User: The target is the flagellar secretion chaperone FliS from Betaproteobacteria.

Target sequence: MFSNPIASYQQISIESDIRGADPHRLIVLLFDGAESAMQQALVLLAANDYKGKSDALMKAIDIILSGLSASLDTEQGGDLAQNLKALYEYMVSRLVYANVHKDAAAIREVQGLLGEIASAWREIGTPGRQNPEQQP

Starting minibinder: MLPSEEFAALPAETAETGDPDARRELRRAVRALRDALRDALRDAVDAGTWDEFRETFGGGIEELAYRVLVNR

In silico complex, binder last:
Amino acid sequence: MFSNPIASYQQISIESDIRGADPHRLIVLLFDGAESAMQQALVLLAANDYKGKSDALMKAIDIILSGLSASLDTEQGGDLAQNLKALYEYMVSRLVYANVHKDAAAIREVQGLLGEIASAWREIGTPGRQNPEQQP
Amino acid sequence: MLPSEEFAALPAETAETGDPDARRELRRAVRALRDALRDALRDAVDAGTWDEFRETFGGGIEELAYRVLVNR
Repeated sequence: MFSNPIASYQQISIESDIRGADPHRLIVLLFDGAESAMQQALVLLAANDYKGKSDALMKAIDIILSGLSASLDTEQGGDLAQNLKALYEYMVSRLVYANVHKDAAAIREVQGLLGEIASAWREIGTPGRQNPEQQP
Repeated sequence: MLPSEEFAALPAETAETGDPDARRELRRAVRALRDALRDALRDAVDAGTWDEFRETFGGGIEELAYRVLVNR
């Protein structure tokens, strides 16, 4: 039984996950990362760890703005891309507001909005991957 | 009103007011946006245009994901 080299395996897995991942997987990872960071911010806010809460919100903001929003081509994507970008900008604005005002409800509002968009990406799954196990 | 025009203006107004009615309208608009995105994703898969779709709605995503998830 091999019980030890987790760190080595973990490092290789992270690089393999990003380098070899299709774009759909990478986008889902961004949604997961932003959701996780917002949830951490809620936990830290409840614990009165305001520095940790701020660090977590800045991570969520960075993922939404520098990951999700930056990946959109509003010239080629038409109204859909323009509306997504506007929504992401709204989310960032709300998270900045939530950070300044320590407003848990604003964080939860953004979690809900992000979750709606993420669900569209998750529902399609990995293009070309089958799910035949959904037999009646 | 078309979701694209009202939606583009909505973020600034909603952020300033926190109005419950505006929040409910925002949720409706976001669900419509979710549905439009889901349809566009499905169309890209069905038409075999996934590579074009990913450049438009996920451009540079490998480098961006690396930056924000690994290399903070």

All structures and binding outcomes here are computed predictions, not measurements.

What does A36L do to the binder?

Reply: It scores about level with the starting design, which remains the running best. Alanine and leucine at this helix 2 position both just graze target L80.

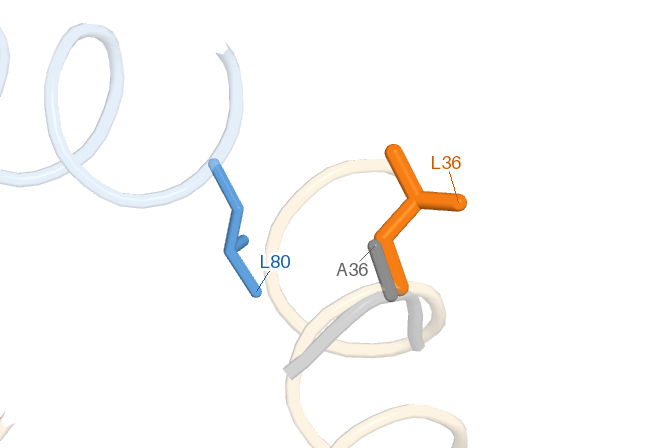
A36L beside target L80, with the old side chain gray, the new one orange and target residues blue. The close-ups each come from a single predicted structure, whose polar contacts are dashed; the text counts only contacts that most of the models share.

User: And E55N?

Reply: The score hardly moves. In helix 3, glutamate only brushes target S71 and D73, and asparagine finds no lasting partner, so the charge seems dispensable.

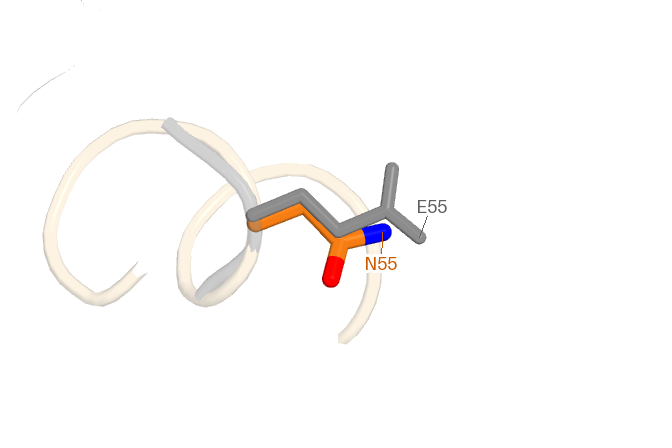
E55N, with no target residue near enough to draw.

User: How does L37I fare?

Reply: It scores far below the running best. Leucine in helix 2 rests against target L80, A120 and W121. Isoleucine also reaches L84 and I117, but binder L26, L41 and V45 lose target L113, A120 and I124, respectively. Branching next to the backbone may disturb how the helix sits.

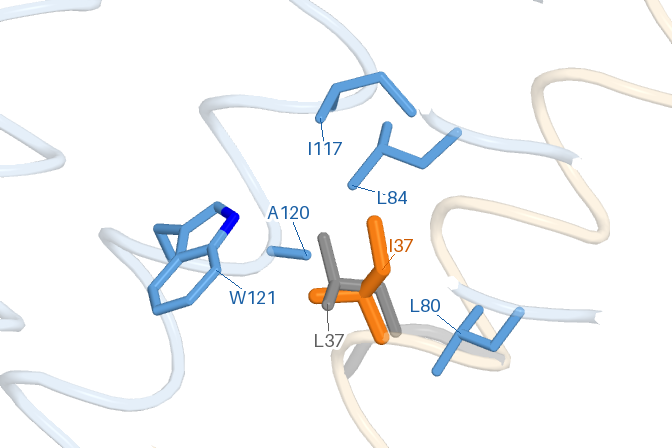
L37I among target L80, L84, I117, A120 and W121.

User: What about I61L?

Reply: This variant scores below the running best. The helix 4 side chain keeps target P23, L26 and I27 but trades nonpolar L30 for polar S71, while binder E62 and A65 lose target L26. Isoleucine's shape apparently suits this hydrophobic patch better.

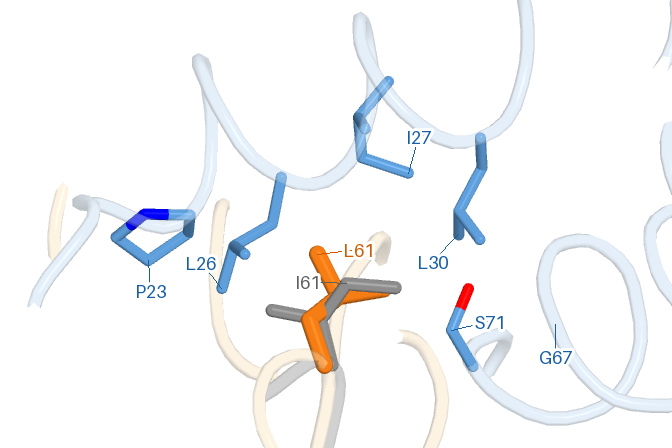
I61L with target P23, L26, I27, L30 and S71.

User: What happens with S4Q?

Reply: It scores about the same, so serine stays. Serine in helix 1 skims target N83; the longer glutamine lies against both D79 and N83, without evident benefit.

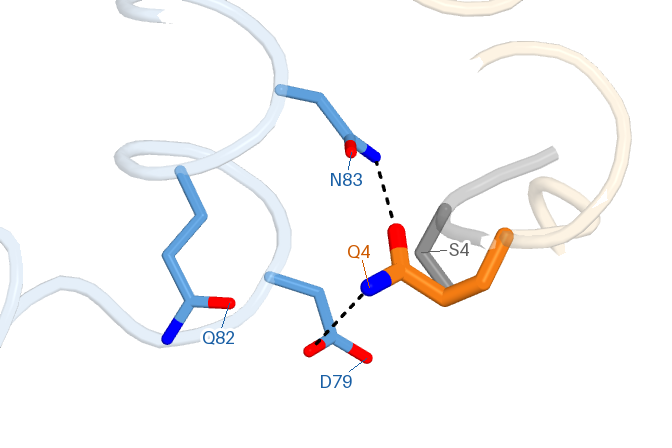
S4Q near target D79, Q82 and N83.

User: And L37F+V45L?

Reply: The pair scores below the running best. In helix 2, phenylalanine keeps target L80 and W121 and exchanges A120 for L84, while the new leucine holds target I124 but not P127. Binder F53 also loses target W121. The larger side chains may crowd this face, though neither substitution is isolated.

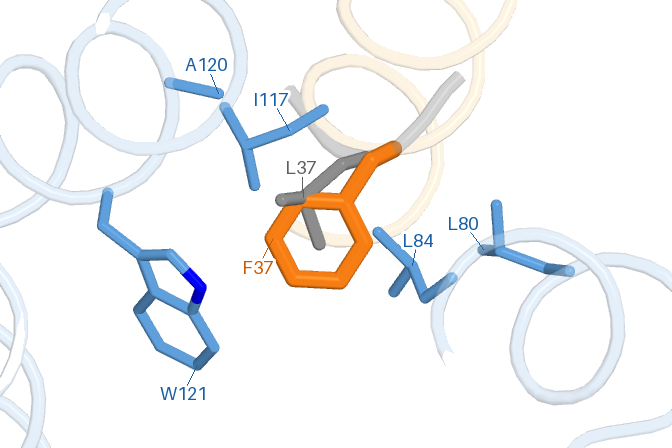
L37F amid target L80, L84, A120 and W121.

User: How about R38I+I61L?

Reply: Together they score far below the running best. Binder R38 in helix 2 gives up a salt bridge to target E123 for a nonpolar contact with A120, and binder L61 again misses target L30. Since I61L alone costs less, replacing the arginine probably adds to the harm.

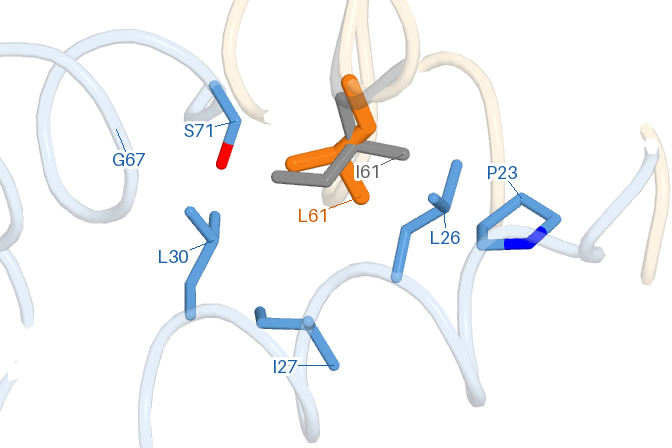
I61L surrounded by target P23, L26, I27, L30 and S71.

User: What does R34K+F57M do?

Reply: It scores far below the running best. Lysine in helix 2 preserves the salt bridge to target E116 and adds a hydrogen bond to S119, though binder R31 loses its own bridge to E116. In helix 3, phenylalanine fills a pocket of target L72, G77, L80, A81, L84 and W121; methionine reaches only L72, L80 and A81. An underfilled pocket is plausible, but either substitution could contribute.

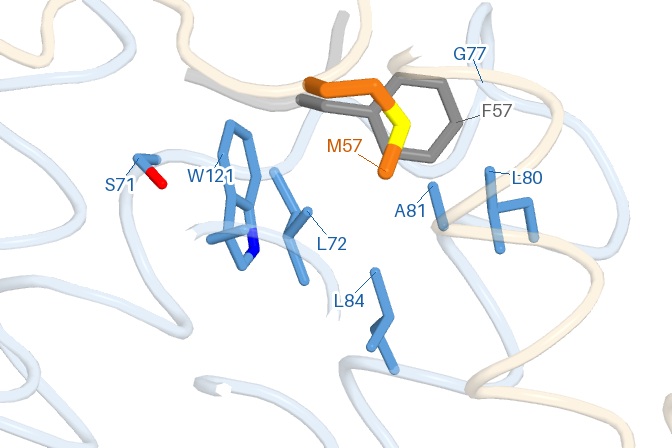
F57M with target L72, G77, L80, A81, L84 and W121.

User: And V30K?

Reply: Its score falls far below the running best. Valine in helix 2 nestles against target L87, L113 and E116. The variant cannot be placed reliably, so its contacts are unknown, but burying a long, charged side chain beside leucines is likely costly.

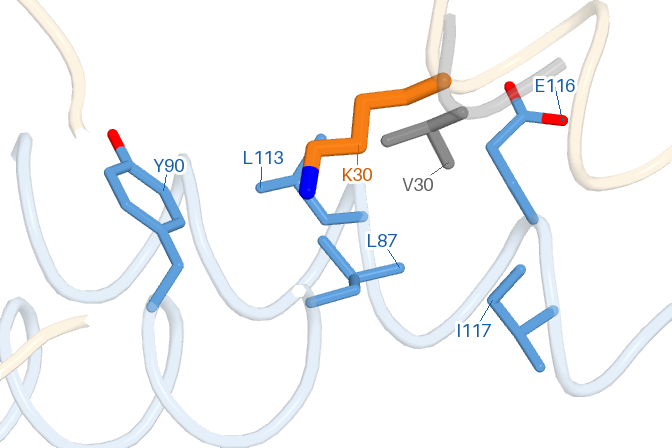
V30K laid onto the earlier design's pose, with target L87, L113 and E116.

User: What comes of R34F?

Reply: It scores far below the running best. Phenylalanine touches target L87, L113, E116 and I117 but cannot form arginine's salt bridge to E116. Binder V30 also loses target L87 and E116, suggesting that the ring intrudes on its neighbor's site.

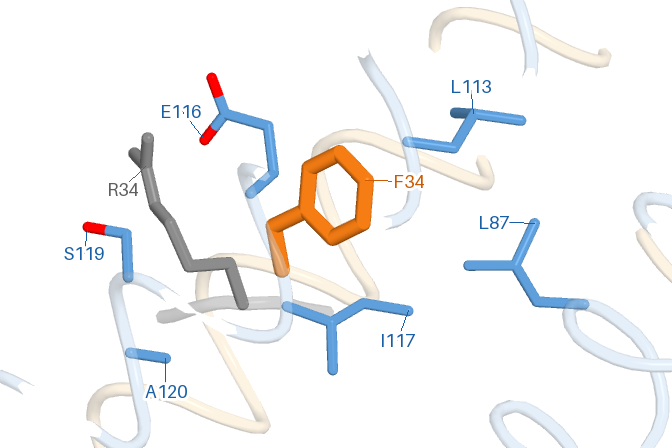
R34F near target L87, L113, E116 and I117.

User: And R34N+Y66H?

Reply: This combination scores far below the running best. Asparagine hydrogen-bonds to the backbone of target E116, but the salt bridges from binder positions 31 and 34 vanish. In helix 4, histidine replaces tyrosine's contact with target I18 with a hydrogen bond to E15. Lost charge pairing may matter, although the two effects cannot be separated.

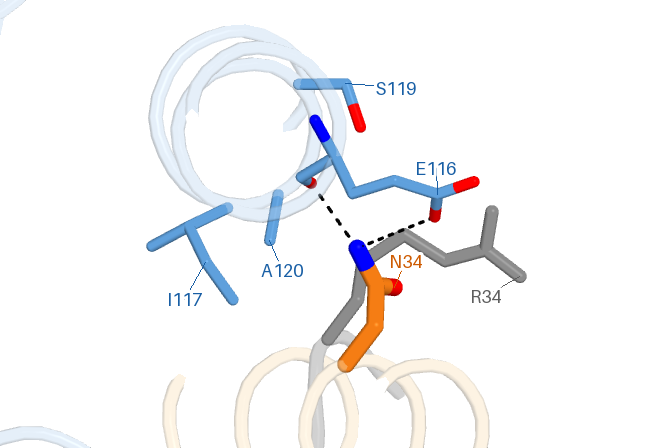
R34N beside target E116, I117, S119 and A120.

User: How does L69W do?

Reply: It scores below the running best. Leucine in helix 4 fits against target L29, L30 and I63, whereas tryptophan meets I14, I18 and L29. Binder G58 loses its backbone hydrogen bond to target S71, and binder L64 leaves target A70 and S71, so the bulky ring may displace the helix.

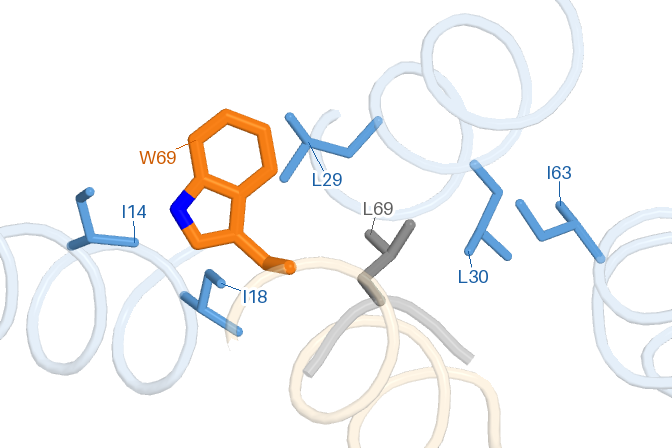
L69W among target I14, I18, L29, L30 and I63.

User: What about W50F?

Reply: The result is roughly a tie, and tryptophan stays. Both rings touch target H24 from helix 3, with phenylalanine exchanging P127 for W121. A smaller aromatic seems adequate here.

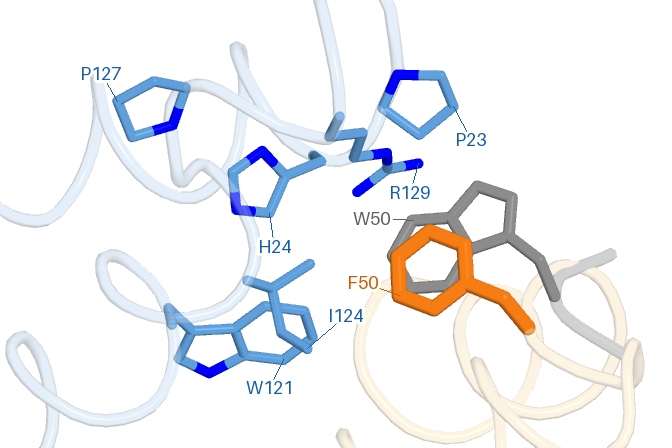
W50F with target H24, W121 and P127.

User: And R34Y?

Reply: The variant scores below the running best. Tyrosine lies along target E116, S119, A120 and E123, but the salt bridge to E116 is gone. Its hydrogen bond to target E123, with binder V30 undisturbed, may explain why it costs less than phenylalanine.

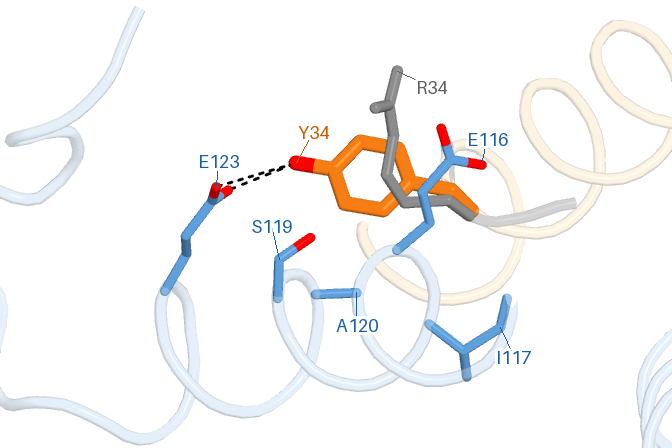
R34Y alongside target E116, S119, A120 and E123.

User: What does F57I do?

Reply: It scores below the running best. Isoleucine retains target L72, L80, L84 and W121 and gains a backbone hydrogen bond to S71, but misses G77 and A81. Binder F53 also loses target W121. Hydrophobicity alone apparently cannot replace the ring's shape and reach.

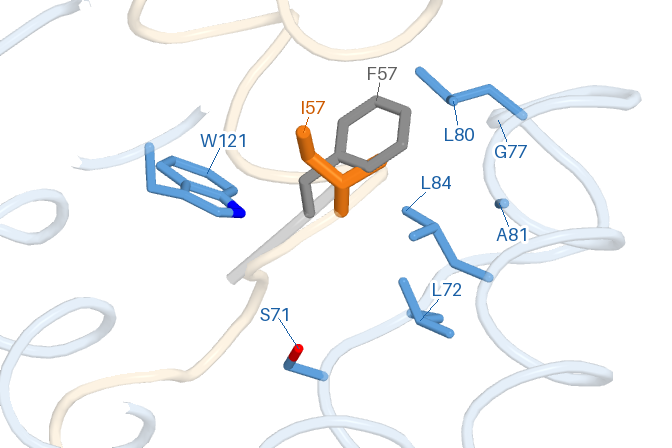
F57I with target S71, L72, G77, L80, A81, L84 and W121.

User: How about R67E?

Reply: It scores above the running best and takes its place. Neither side chain at this helix 4 position touches the target consistently, so contacts do not explain why reversing the charge helps.

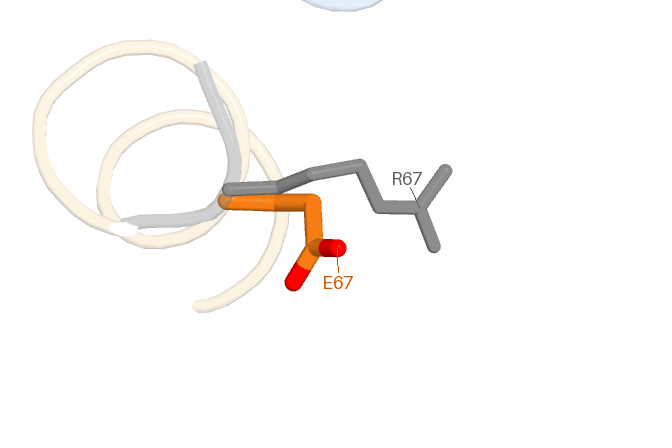
R67E, with no target residue close enough to show.

User: With R67E in place, what does S4A do?

Reply: This variant scores above the running best and is carried forward. Serine only grazes target Q82 and N83; alanine sits against D79 and Q82, with a backbone hydrogen bond to D79. Binder M1 gains target D79 and L80, and binder L2 makes a backbone hydrogen bond to target N83, though binder L33 loses target L87. Glutamine also reaches D79 without helping, so alanine's small size may be what lets the N-terminus settle.

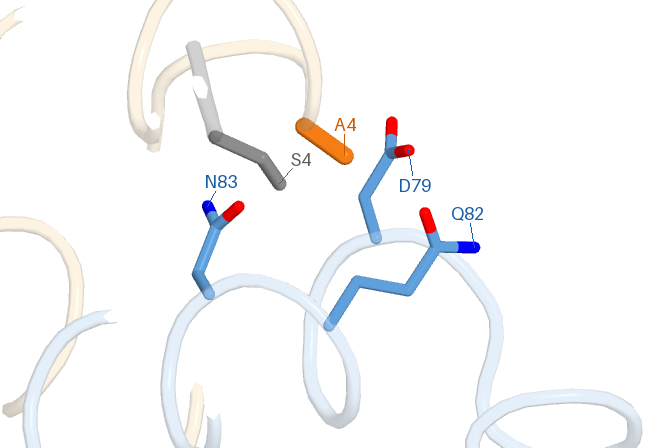
S4A beside target D79, Q82 and N83.

User: And adding P11V+N71D?

Reply: The pair scores above the running best, and both substitutions are kept. Valine, like proline, touches target Y90 from helix 1, while position 71 in helix 4 has no stable partner before or after. Binder L37 gains target L84. Removing proline might steady the helix, or added negative charge might help, but the contacts single out neither.

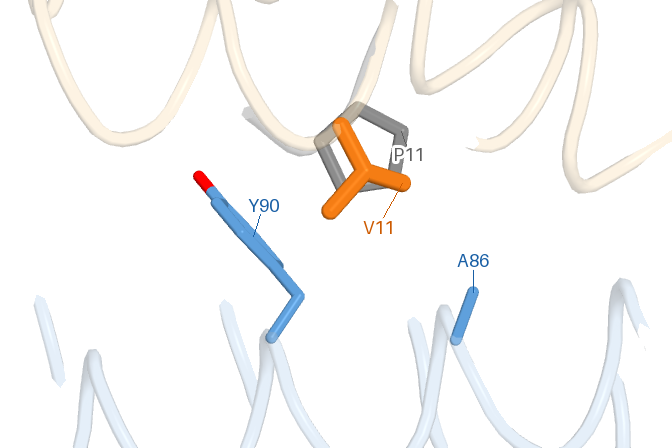
P11V near target A86 and Y90.

User: What happens with F57E?

Reply: It scores far below the running best. Glutamate leaves phenylalanine's pocket and only brushes target P23 and S71. Binder T56 also loses its backbone hydrogen bond with target D73 and its contact with Q76. The hydrophobic pocket probably cannot compensate for stripping water from a carboxylate.

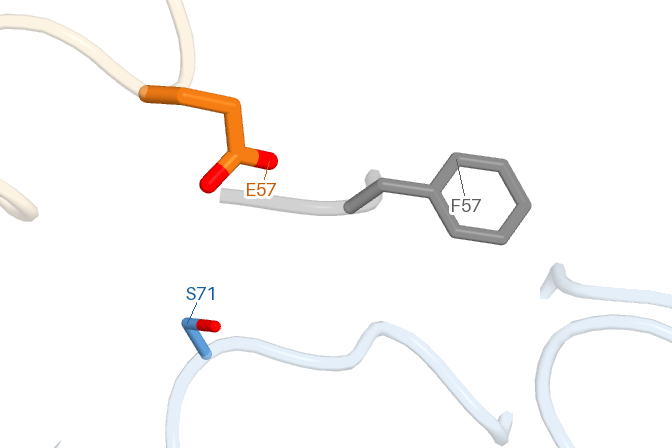
F57E near target S71, with the old binder laid onto the new pose.

User: Which design is best overall?

Reply: The one carrying S4A+P11V+R67E+N71D, which scores far above the start and has a confidently predicted interface.

Final sequence: MLPAEEFAALVAETAETGDPDARRELRRAVRALRDALRDALRDAVDAGTWDEFRETFGGGIEELAYEVLVDR

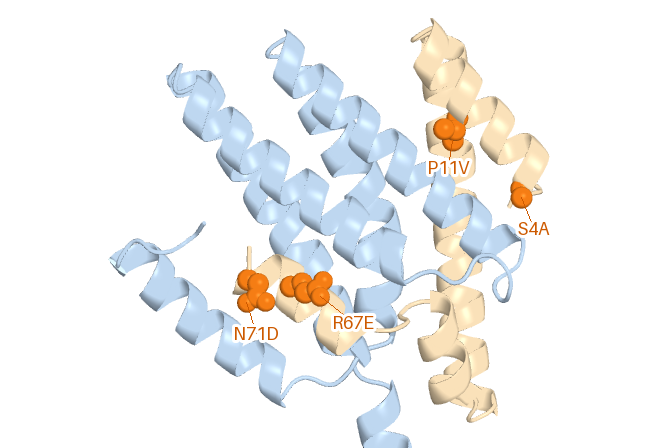
The final complex, with the target pale blue, the binder pale orange and side chains that differ from the start as orange spheres.

User: What does this target want from a binder?

Reply: The predictions favor a closely fitted hydrophobic core. That means phenylalanine at binder position 57, in the pocket around target L72, L80 and W121; valine at 30 and leucine at 37 along helix 2; and isoleucine at 61 and leucine at 69 against the patch around target L30. Beside this core, they favor arginine at 34 and probably 38, paired with target E116 and E123. Position 50 accepts either tryptophan or phenylalanine.

The predicted gains come at the edges: alanine at binder position 4, glutamate at 67, and valine at 11 together with aspartate at 71. The predictions disfavor charge at 30 or 57, aromatics at 34, a bulky ring at 69, and even swaps between leucine and isoleucine at 37 and 61.